# Fitting an antibody Fv to a charged helix of arsenate reductase

The site on *Streptomyces* arsenate reductase posed a problem of mixed chemistry: a helix bearing acidic and basic side chains lay beside nonpolar strand and loop residues. A binder had to cover the nonpolar surface while compensating the charged groups for any water it displaced. All structures and outcomes here were computed rather than measured, so even plausible effects on binding remain predictions.

Target sequence: MEDGFSRTVGGMEIWINPACSKCRSAIELLDAEGADYTVRRYLEDVPSEDEIRDVLERLGLEPWDITRTQEAVAKELGVKEWPRDESSRDRWVKALAEHPKLIQRPIITADDGTAVVGRTDEAVRDAASRVES

Starting Fv: VH: QVQLVESGGGLIQPGGSLRLSCAASGFTISSYEVSWVRQAPGKGLEWVSVIDEDGSTSYADSVKGRFTISRDNSKNTLYLQMNSLRAEDTAVYYCARDRKVFNNLAYWGQGTLVTVSS VL: QSALTQPPSASGSPGQSVTISCTGTSSEIGNTNGISWYQQHPGKAPKLMIYEVSTRFSGVPDRFSGSKSGNTASLTVSGLQAEDEADYYCSSFIKSSRSYVFGGGTKLTVL

A model of the two together, with the target as the first chain:
């Protein structure tokens, strides 16, 4: 059957959970804007620690900023009690890679290589407007 | 904003040929799957053909061998070449853009009428 | 490729609820989530209302809902209003052939 995964070098990419309402809203808005984007189903095609570090750099955020602390696995791991400092950063990144349900979604990497967490219409539109020349 | 505008419909005799156009604006035609869907007068919707991002095509059995979907990326335009037309091909022809994640037809043109009659 | 089966008509009074069925095979309905509903007013192009069985497209009022059970998908319109009078089509995306199959359509009349 057709290979359903294709990652292009450059251009806009969105990390989604298709069951997530914020992901569905973001996709509807990108589709309405006519955006040219690729899709990463990160629960099936799990990002590596290096991919997560790269996305965090593009977001300008720390791993605890994109951790869904209300997930059952977050409570089991006790992530709310973890330090949020430079020495603990790798621990948080490892947790996100091992438990991708912890990753806040959707994450949109714009054409210019920056990224946003696309949980509002404003954030999604902003990402869509960022065009590589 | 995303727009699709069909043209090229008209009256043609059985056995004739006609080419429909669908001009796209607000998106790059090769970035999405785009379909032709038709509706005979007073009847329901019938999917006709699709071209996907990589140029692969699929056709309904009722039109295979007679119709050809294509696109011209430089003009941002989709085409449907219809050969060996029959009376049952009489319909309003719509182009419709699929979505990337979920397969459904969210954006439609206004349609163009093709009448095949002696 | 045969059409999905819909009742040819349905009706209800303003403020009431109406359910339109859409029946197919297991590959068309039962074993897929690629099921959508379209509304079409006379002389107009179809408008996507529901996709993925039950997800409302942007701008669609919450009185429209979708579901499925077995090989039957259903569109329910609650709180009927005059503007809901239209033709309604279900569709299924057939992944193996990269094609759509539509239902025969249901004319909804608001009494």
């Amino acid at each position: 059957m057709e290979d359903g995964f294709s990652r292009t070098v450059g251009g806009m990419e969105i990390w989604i959970n298709p069951a997530c309402s914020k992901c569905r809203s973001a996709i509807e808005l990108l589709d309405a804007e006519g955006a040219d984007y690729t899709v990463r189903r990160y629960l099936e095609d799990v990002p590596s620690e290096d991919e997560i570090r790269d996305v965090l750099e593009r977001l300008g955020l720390e791993p605890w900023d994109i951790t869904r602390t209300q997930e059952a696995v977050a409570k089991e791991l006790g992530v709310k009690e973890w330090p949020r400092d430079e020495s603990s950063r790798d621990r948080w990144v490892k947790a996100l890679a091992e438990h991708p349900k912890l990753i806040q979604r959707p994450i949109i990497t714009a054409d210019d290589g920056t990224a946003v967490v696309g949980r509002t219409d404003e954030a999604v539109r902003d990402a869509a407007s960022r065009v590589e020349s | 904003q995303v727009q699709l505008v069909e043209s090229g419909g008209g009256l043609i005799q059985p056995g004739g040929s006609l080419r429909l156009s669908c001009a796209a604006s607000g998106f790059t035609i090769s970035s999405y799957e785009v379909s032709w869907v038709r509706q005979a007068p007073g009847k329901g919707l019938e999917w006709v053909s699709v071209i996907d991002e990589d140029g692969s095509t699929s056709y309904a059995d009722s039109v295979k061998g007679r119709f050809t979907i294509s696109r011209d990326n430089s003009k941002n335009t989709l085409y449907l070449q219809m050969n060996s037309l029959r009376a049952e091909d009489t319909a309003v022809y719509y182009c419709a853009r699929d979505r990337k994640v979920f397969n459904n037809l969210a954006y439609w043109g206004q349609g163009t009428l093709v009448t095949v009659s002696s | 490729q045969s059409a999905l089966t819909q009742p040819p008509s349905a009706s209800g009074s303003p403020g009431q609820s109406v359910t339109i069925s859409c029946t197919g095979t297991s590959s068309e309905i039962g074993n897929t989530n690629g099921i959508s509903w379209y509304q079409q007013h006379p002389g107009k192009a179809p408008k996507l209302m529901i996709y993925e069985v039950s997800t409302r497209f942007s701008g669609v009022p919450d009185r429209f809902s979708g579901s499925k059970s077995g090989n039957t998908a259903s569109l329910t319109v609650s709180g009927l209003q005059a503007e809901d009078e239209a033709d309604y089509y279900c569709s299924s995306f057939i992944k193996s052939s990269r094609s759509y199959v539509f239902g025969g359509g249901t004319k909804l009349t608001v009494l």

The prefixes H: and L: mark the binder's heavy and light chains, each numbered sequentially, and target residues carry no prefix. A script chose the changes and applied them to the running best, initially the starting Fv.

## H:R99I/L:F93Y

H:R99 in CDR-H3 formed a salt bridge with D31 on the helix, while L:F93 in CDR-L3 had no lasting target contact. The variant ranked far lower and could not be placed reliably on the target. Losing the salt bridge may have contributed, although the two changes were not separated.

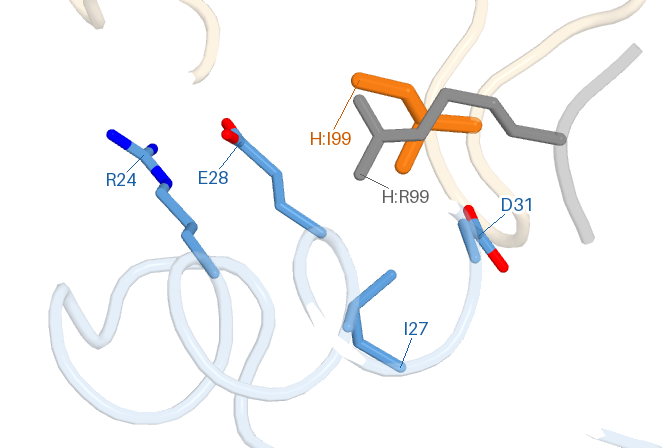
H:R99I with R24, I27, E28 and D31, showing the old side chain in gray, the new in orange and target residues in blue. The close-ups each come from a single predicted structure, whose polar contacts are dashed; the discussion ignores those that don't recur across predictions.

## H:Y32F/L:S58K

H:Y32 in CDR-H1 hydrogen-bonded to the A35 backbone, and the backbone of L:S58 in CDR-L2 bonded to E28. This pair came out far behind in the prediction, with no dependable binding geometry. Phenylalanine's lack of a hydroxyl or lysine's extra bulk could have been responsible.

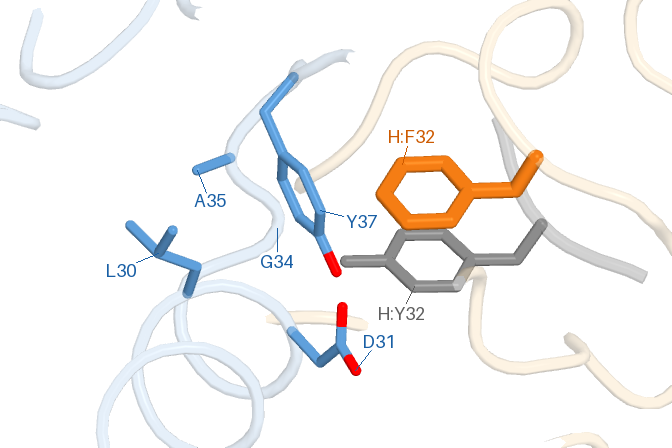
H:Y32F with target residues L30, D31, G34, A35 and Y37.

## H:K100M/L:R98N

H:K100 in CDR-H3 lay against Y37 and hydrogen-bonded to its backbone, whereas L:R98 in CDR-L3 made no consistent contact. The changes were expected to hurt greatly. The new contacts were uncertain, but methionine lacks the amino group with which lysine may have held that target loop.

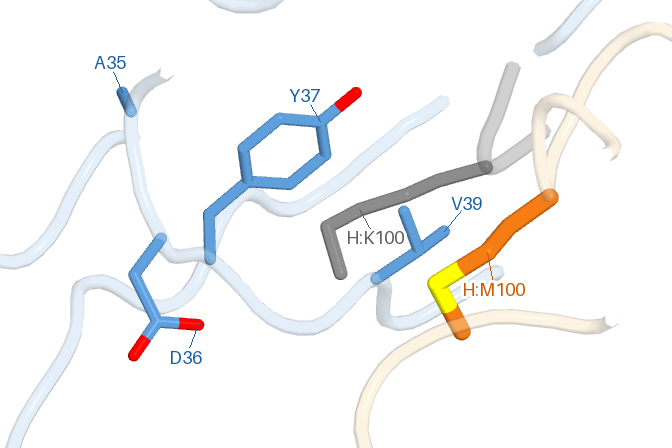
H:K100M with target residues A35, D36, Y37 and V39.

## L:E52S/L:T55K

Both CDR-L2 residues faced R24: L:E52 grazed it, and L:T55 rested against it and formed a hydrogen bond. The variant ranked far lower, and its position was unresolved. Removing an acid and adding a base beside arginine probably introduced repulsion.

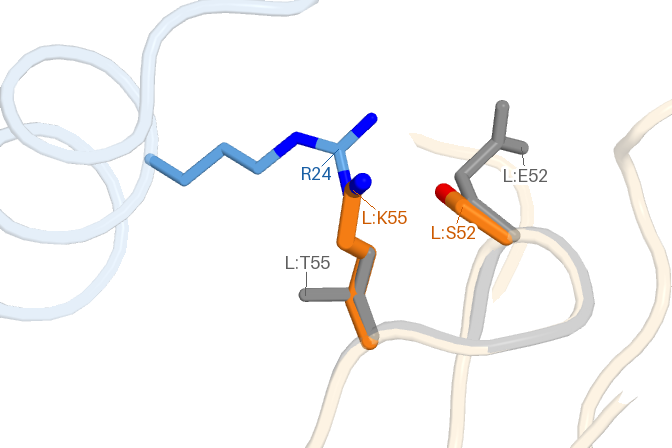
L:E52S/L:T55K with target residue R24, overlaid on the earlier design's pose.

## H:K100V/L:F57N

These changes replaced H:K100, the partner of Y37, and L:F57, whose CDR-L2 ring leaned on E28. The prediction put the variant far behind, without a trustworthy complex. Both replacements were smaller, so either may have surrendered useful packing.

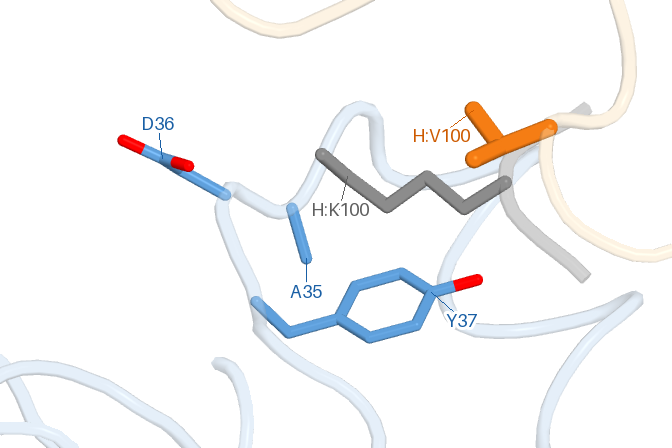
H:K100V with target residues A35, D36 and Y37, overlaid on the earlier design's pose.

## H:R97S/H:R99F

Two CDR-H3 arginines held D31, H:R97 by a hydrogen bond to its backbone and H:R99 by the salt bridge. Replacing both was expected to hurt severely. No clear arrangement emerged, but losing two positive charges plausibly left this loop too acidic for the helix.

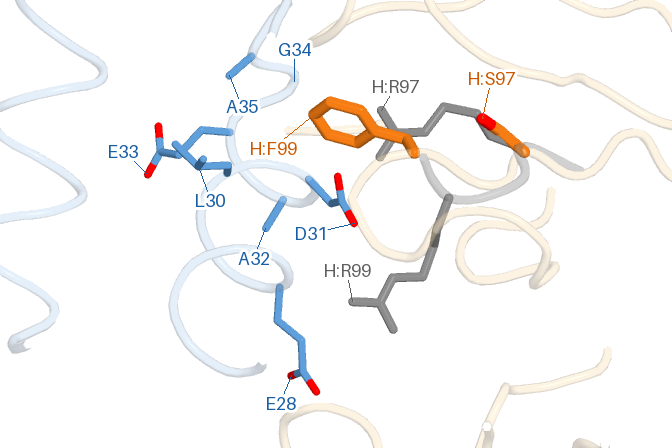
H:R97S/H:R99F with target residues E28 and L30 through A35, overlaid on the earlier design's pose.

## H:R99L

Leucine alone replaced the arginine that paired with D31. The variant ranked lower, and its contacts could not be assigned. In the starting background, a nonpolar side chain apparently did not compensate for the lost charge.

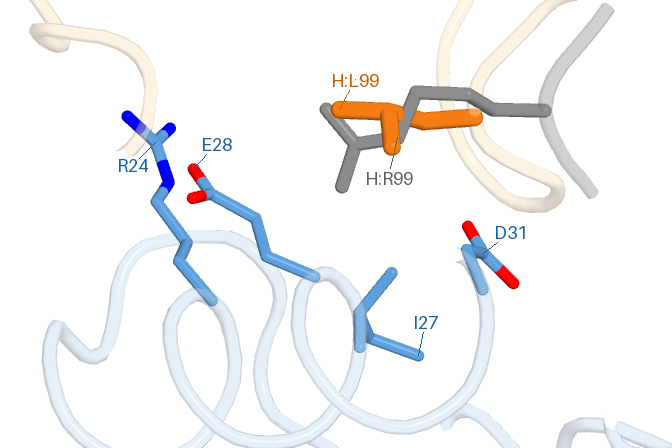
H:R99L with target residues R24, I27, E28 and D31.

## H:Y32H/L:T55I

H:Y32 hydrogen-bonded to the A35 backbone, and L:T55 to R24. Together the changes came out far behind in the prediction, leaving the interface undefined. Histidine may have been too short to keep the first bond, and isoleucine's side chain could not form the second.

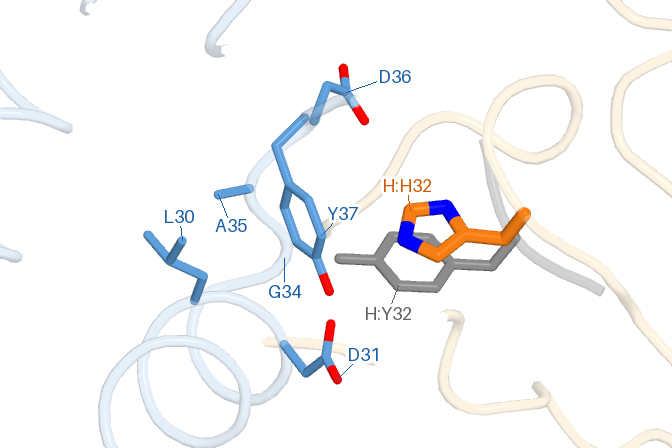
H:Y32H with target residues L30, D31 and G34 through Y37.

## H:F27E

H:F27 in CDR-H1 sat against G34. Glutamate here ranked far lower and yielded no reliable placement. A carboxylate near E33 and D36 may have been repelled, or losing the ring may have unsettled CDR-H1.

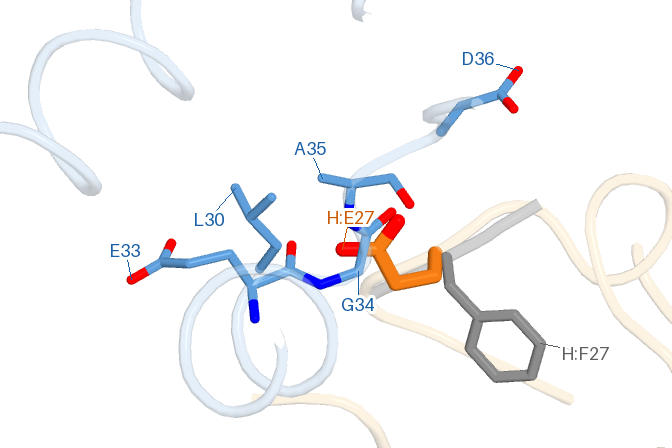
H:F27E with target residues L30 and E33 through D36, overlaid on the earlier design's pose.

## H:D54G/H:D98S

Neither H:D54 in CDR-H2 nor H:D98 in CDR-H3 touched the target consistently. The variant ranked higher and became the running best. The new residues also lacked stable contacts, although H:R99 now pressed against D31 as well as pairing with it. Contacts explained little, but removing two negative charges may have eased the approach to an acidic surface.

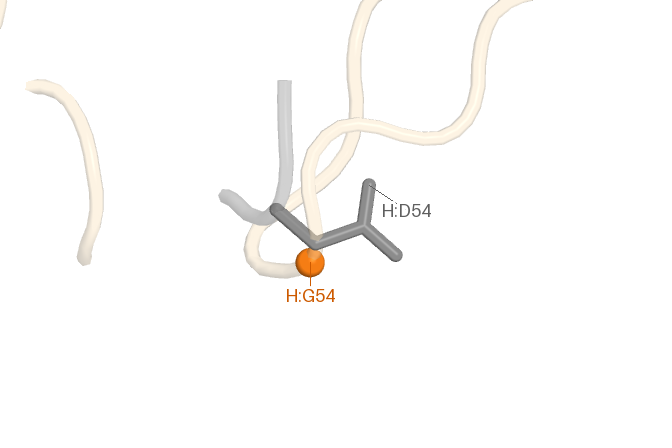
H:D54G, with no target residue near enough to be drawn.

## H:R99L with H:D54G/H:D98S in place

Leucine again replaced H:R99, which now both touched D31 and formed a salt bridge with it. The change came out ahead in the prediction and was carried forward. H:L99 nestled against E28 and D31, H:Y32 gained packing and a hydrogen bond with D31, and the H:K100 backbone bonded to D31 too.

These new partners may have substituted for the salt bridge. Because the same change had ranked lower before, its value depended on the background; perhaps arginine's charge became dispensable once the two aspartates were gone.

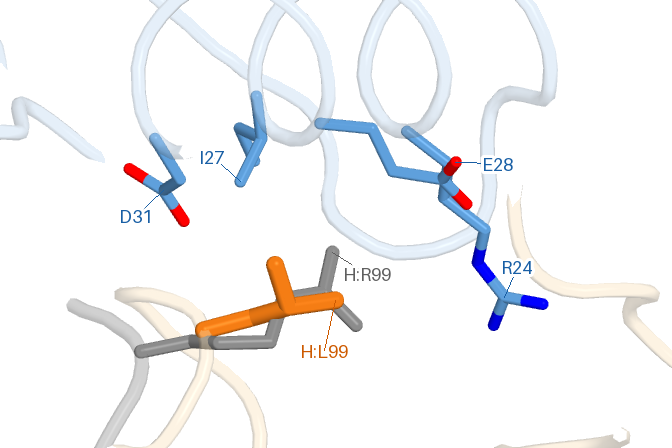
H:R99L in the H:D54G/H:D98S background, with target residues R24, I27, E28 and D31.

## L:Y51R

The framework residue L:Y51 lay against E28 and hydrogen-bonded to it. Arginine was expected to hurt badly, and no dependable complex was obtained. Although its charge complemented E28, it probably could not reproduce the fit of tyrosine's ring and hydroxyl.

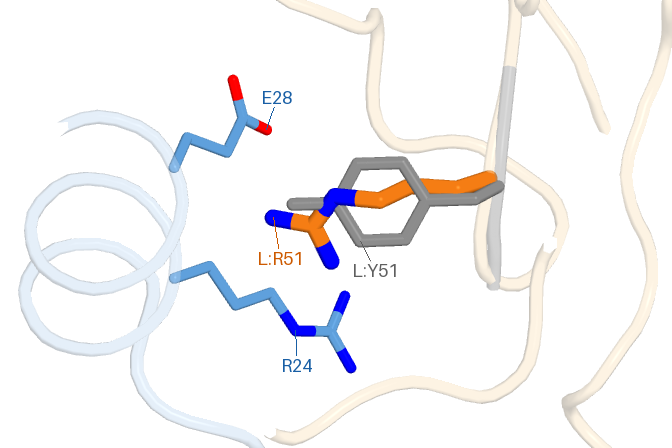
L:Y51R with target residues R24 and E28, overlaid on the earlier design's pose.

## H:R97N/L:F93Y

H:R97 touched D31 and bonded to its backbone, while L:F93 had no regular target partner. The variant ranked far higher and became the running best. Neither new residue made a persistent contact, and three CDR-H1 interactions disappeared: H:F27 packing with G34, and the hydrogen bonds from H:S31 to D36 and from H:Y32 to A35. The contacts therefore did not explain the gain, and neither change could be credited alone.

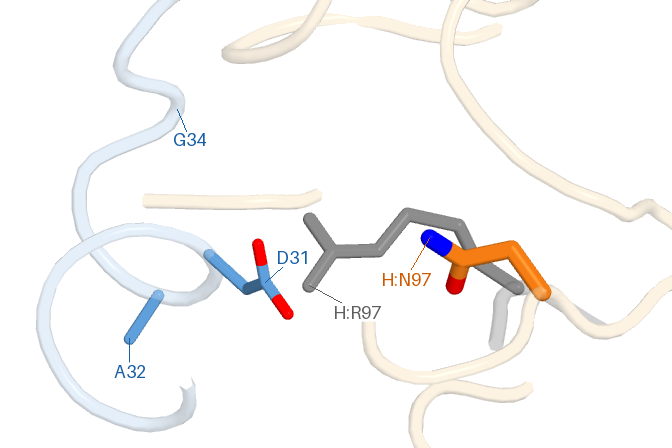
H:R97N with target residues D31, A32 and G34.

## H:Y32N

H:Y32 now rested on D31 and hydrogen-bonded to it. Asparagine came out behind in the prediction and was not kept. It made no stable contact, probably because it was too short, and the packing that H:V101 gained with P18 and I27 apparently did not compensate.

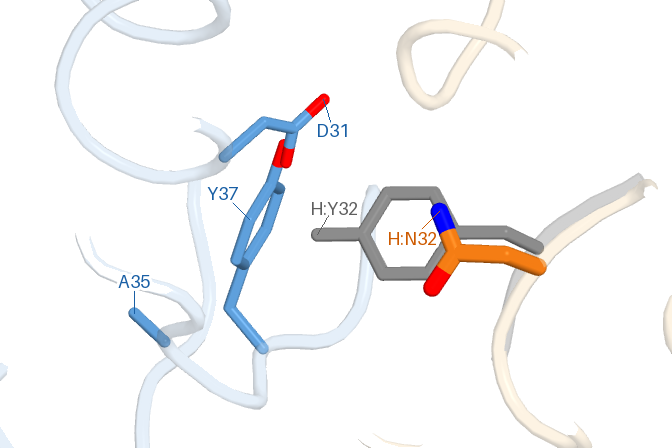
H:Y32N with target residues D31, A35 and Y37.

## H:D54G/H:R97N/H:D98S/H:R99L/L:F93Y

The best design overall carried these five changes, ranked far higher than the start and had a confidently predicted interface.

Final Fv: VH: QVQLVESGGGLIQPGGSLRLSCAASGFTISSYEVSWVRQAPGKGLEWVSVIDEGGSTSYADSVKGRFTISRDNSKNTLYLQMNSLRAEDTAVYYCANSLKVFNNLAYWGQGTLVTVSS VL: QSALTQPPSASGSPGQSVTISCTGTSSEIGNTNGISWYQQHPGKAPKLMIYEVSTRFSGVPDRFSGSKSGNTASLTVSGLQAEDEADYYCSSYIKSSRSYVFGGGTKLTVL

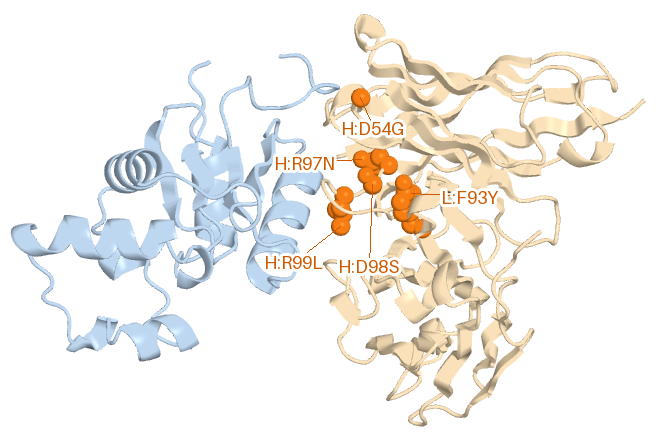
The final complex, with the target in pale blue, the binder in pale orange and side chains differing from the start as orange spheres.

The predictions favored meeting the helix's acids with neutral hydrogen-bond donors and close packing. D31 was held by tyrosine at H:32 and the H:K100 backbone, and E28 by tyrosine at L:51, the L:F57 ring and the L:S58 backbone. Leucine at H:99 spanned both, but was expected to help only after H:D54G/H:D98S.

R24 was met by the small, polar L:T55 and the acidic L:E52, while the long H:K100 side chain covered Y37 and V39. Further packing came from residues that were never varied: H:V101 on I16 and V39, H:F102 on P18 and R24, and H:V2 and H:Y107 on A32.

Single changes argued against glutamate at H:27, asparagine at H:32 and arginine at L:51. Paired changes suggested, less specifically, leaving H:K100 and the CDR-L2 contacts intact. Overall, the predictions favored shedding heavy-chain acids that lacked a target partner and preserving the contacting tyrosines over simply placing a positive charge opposite each target acid.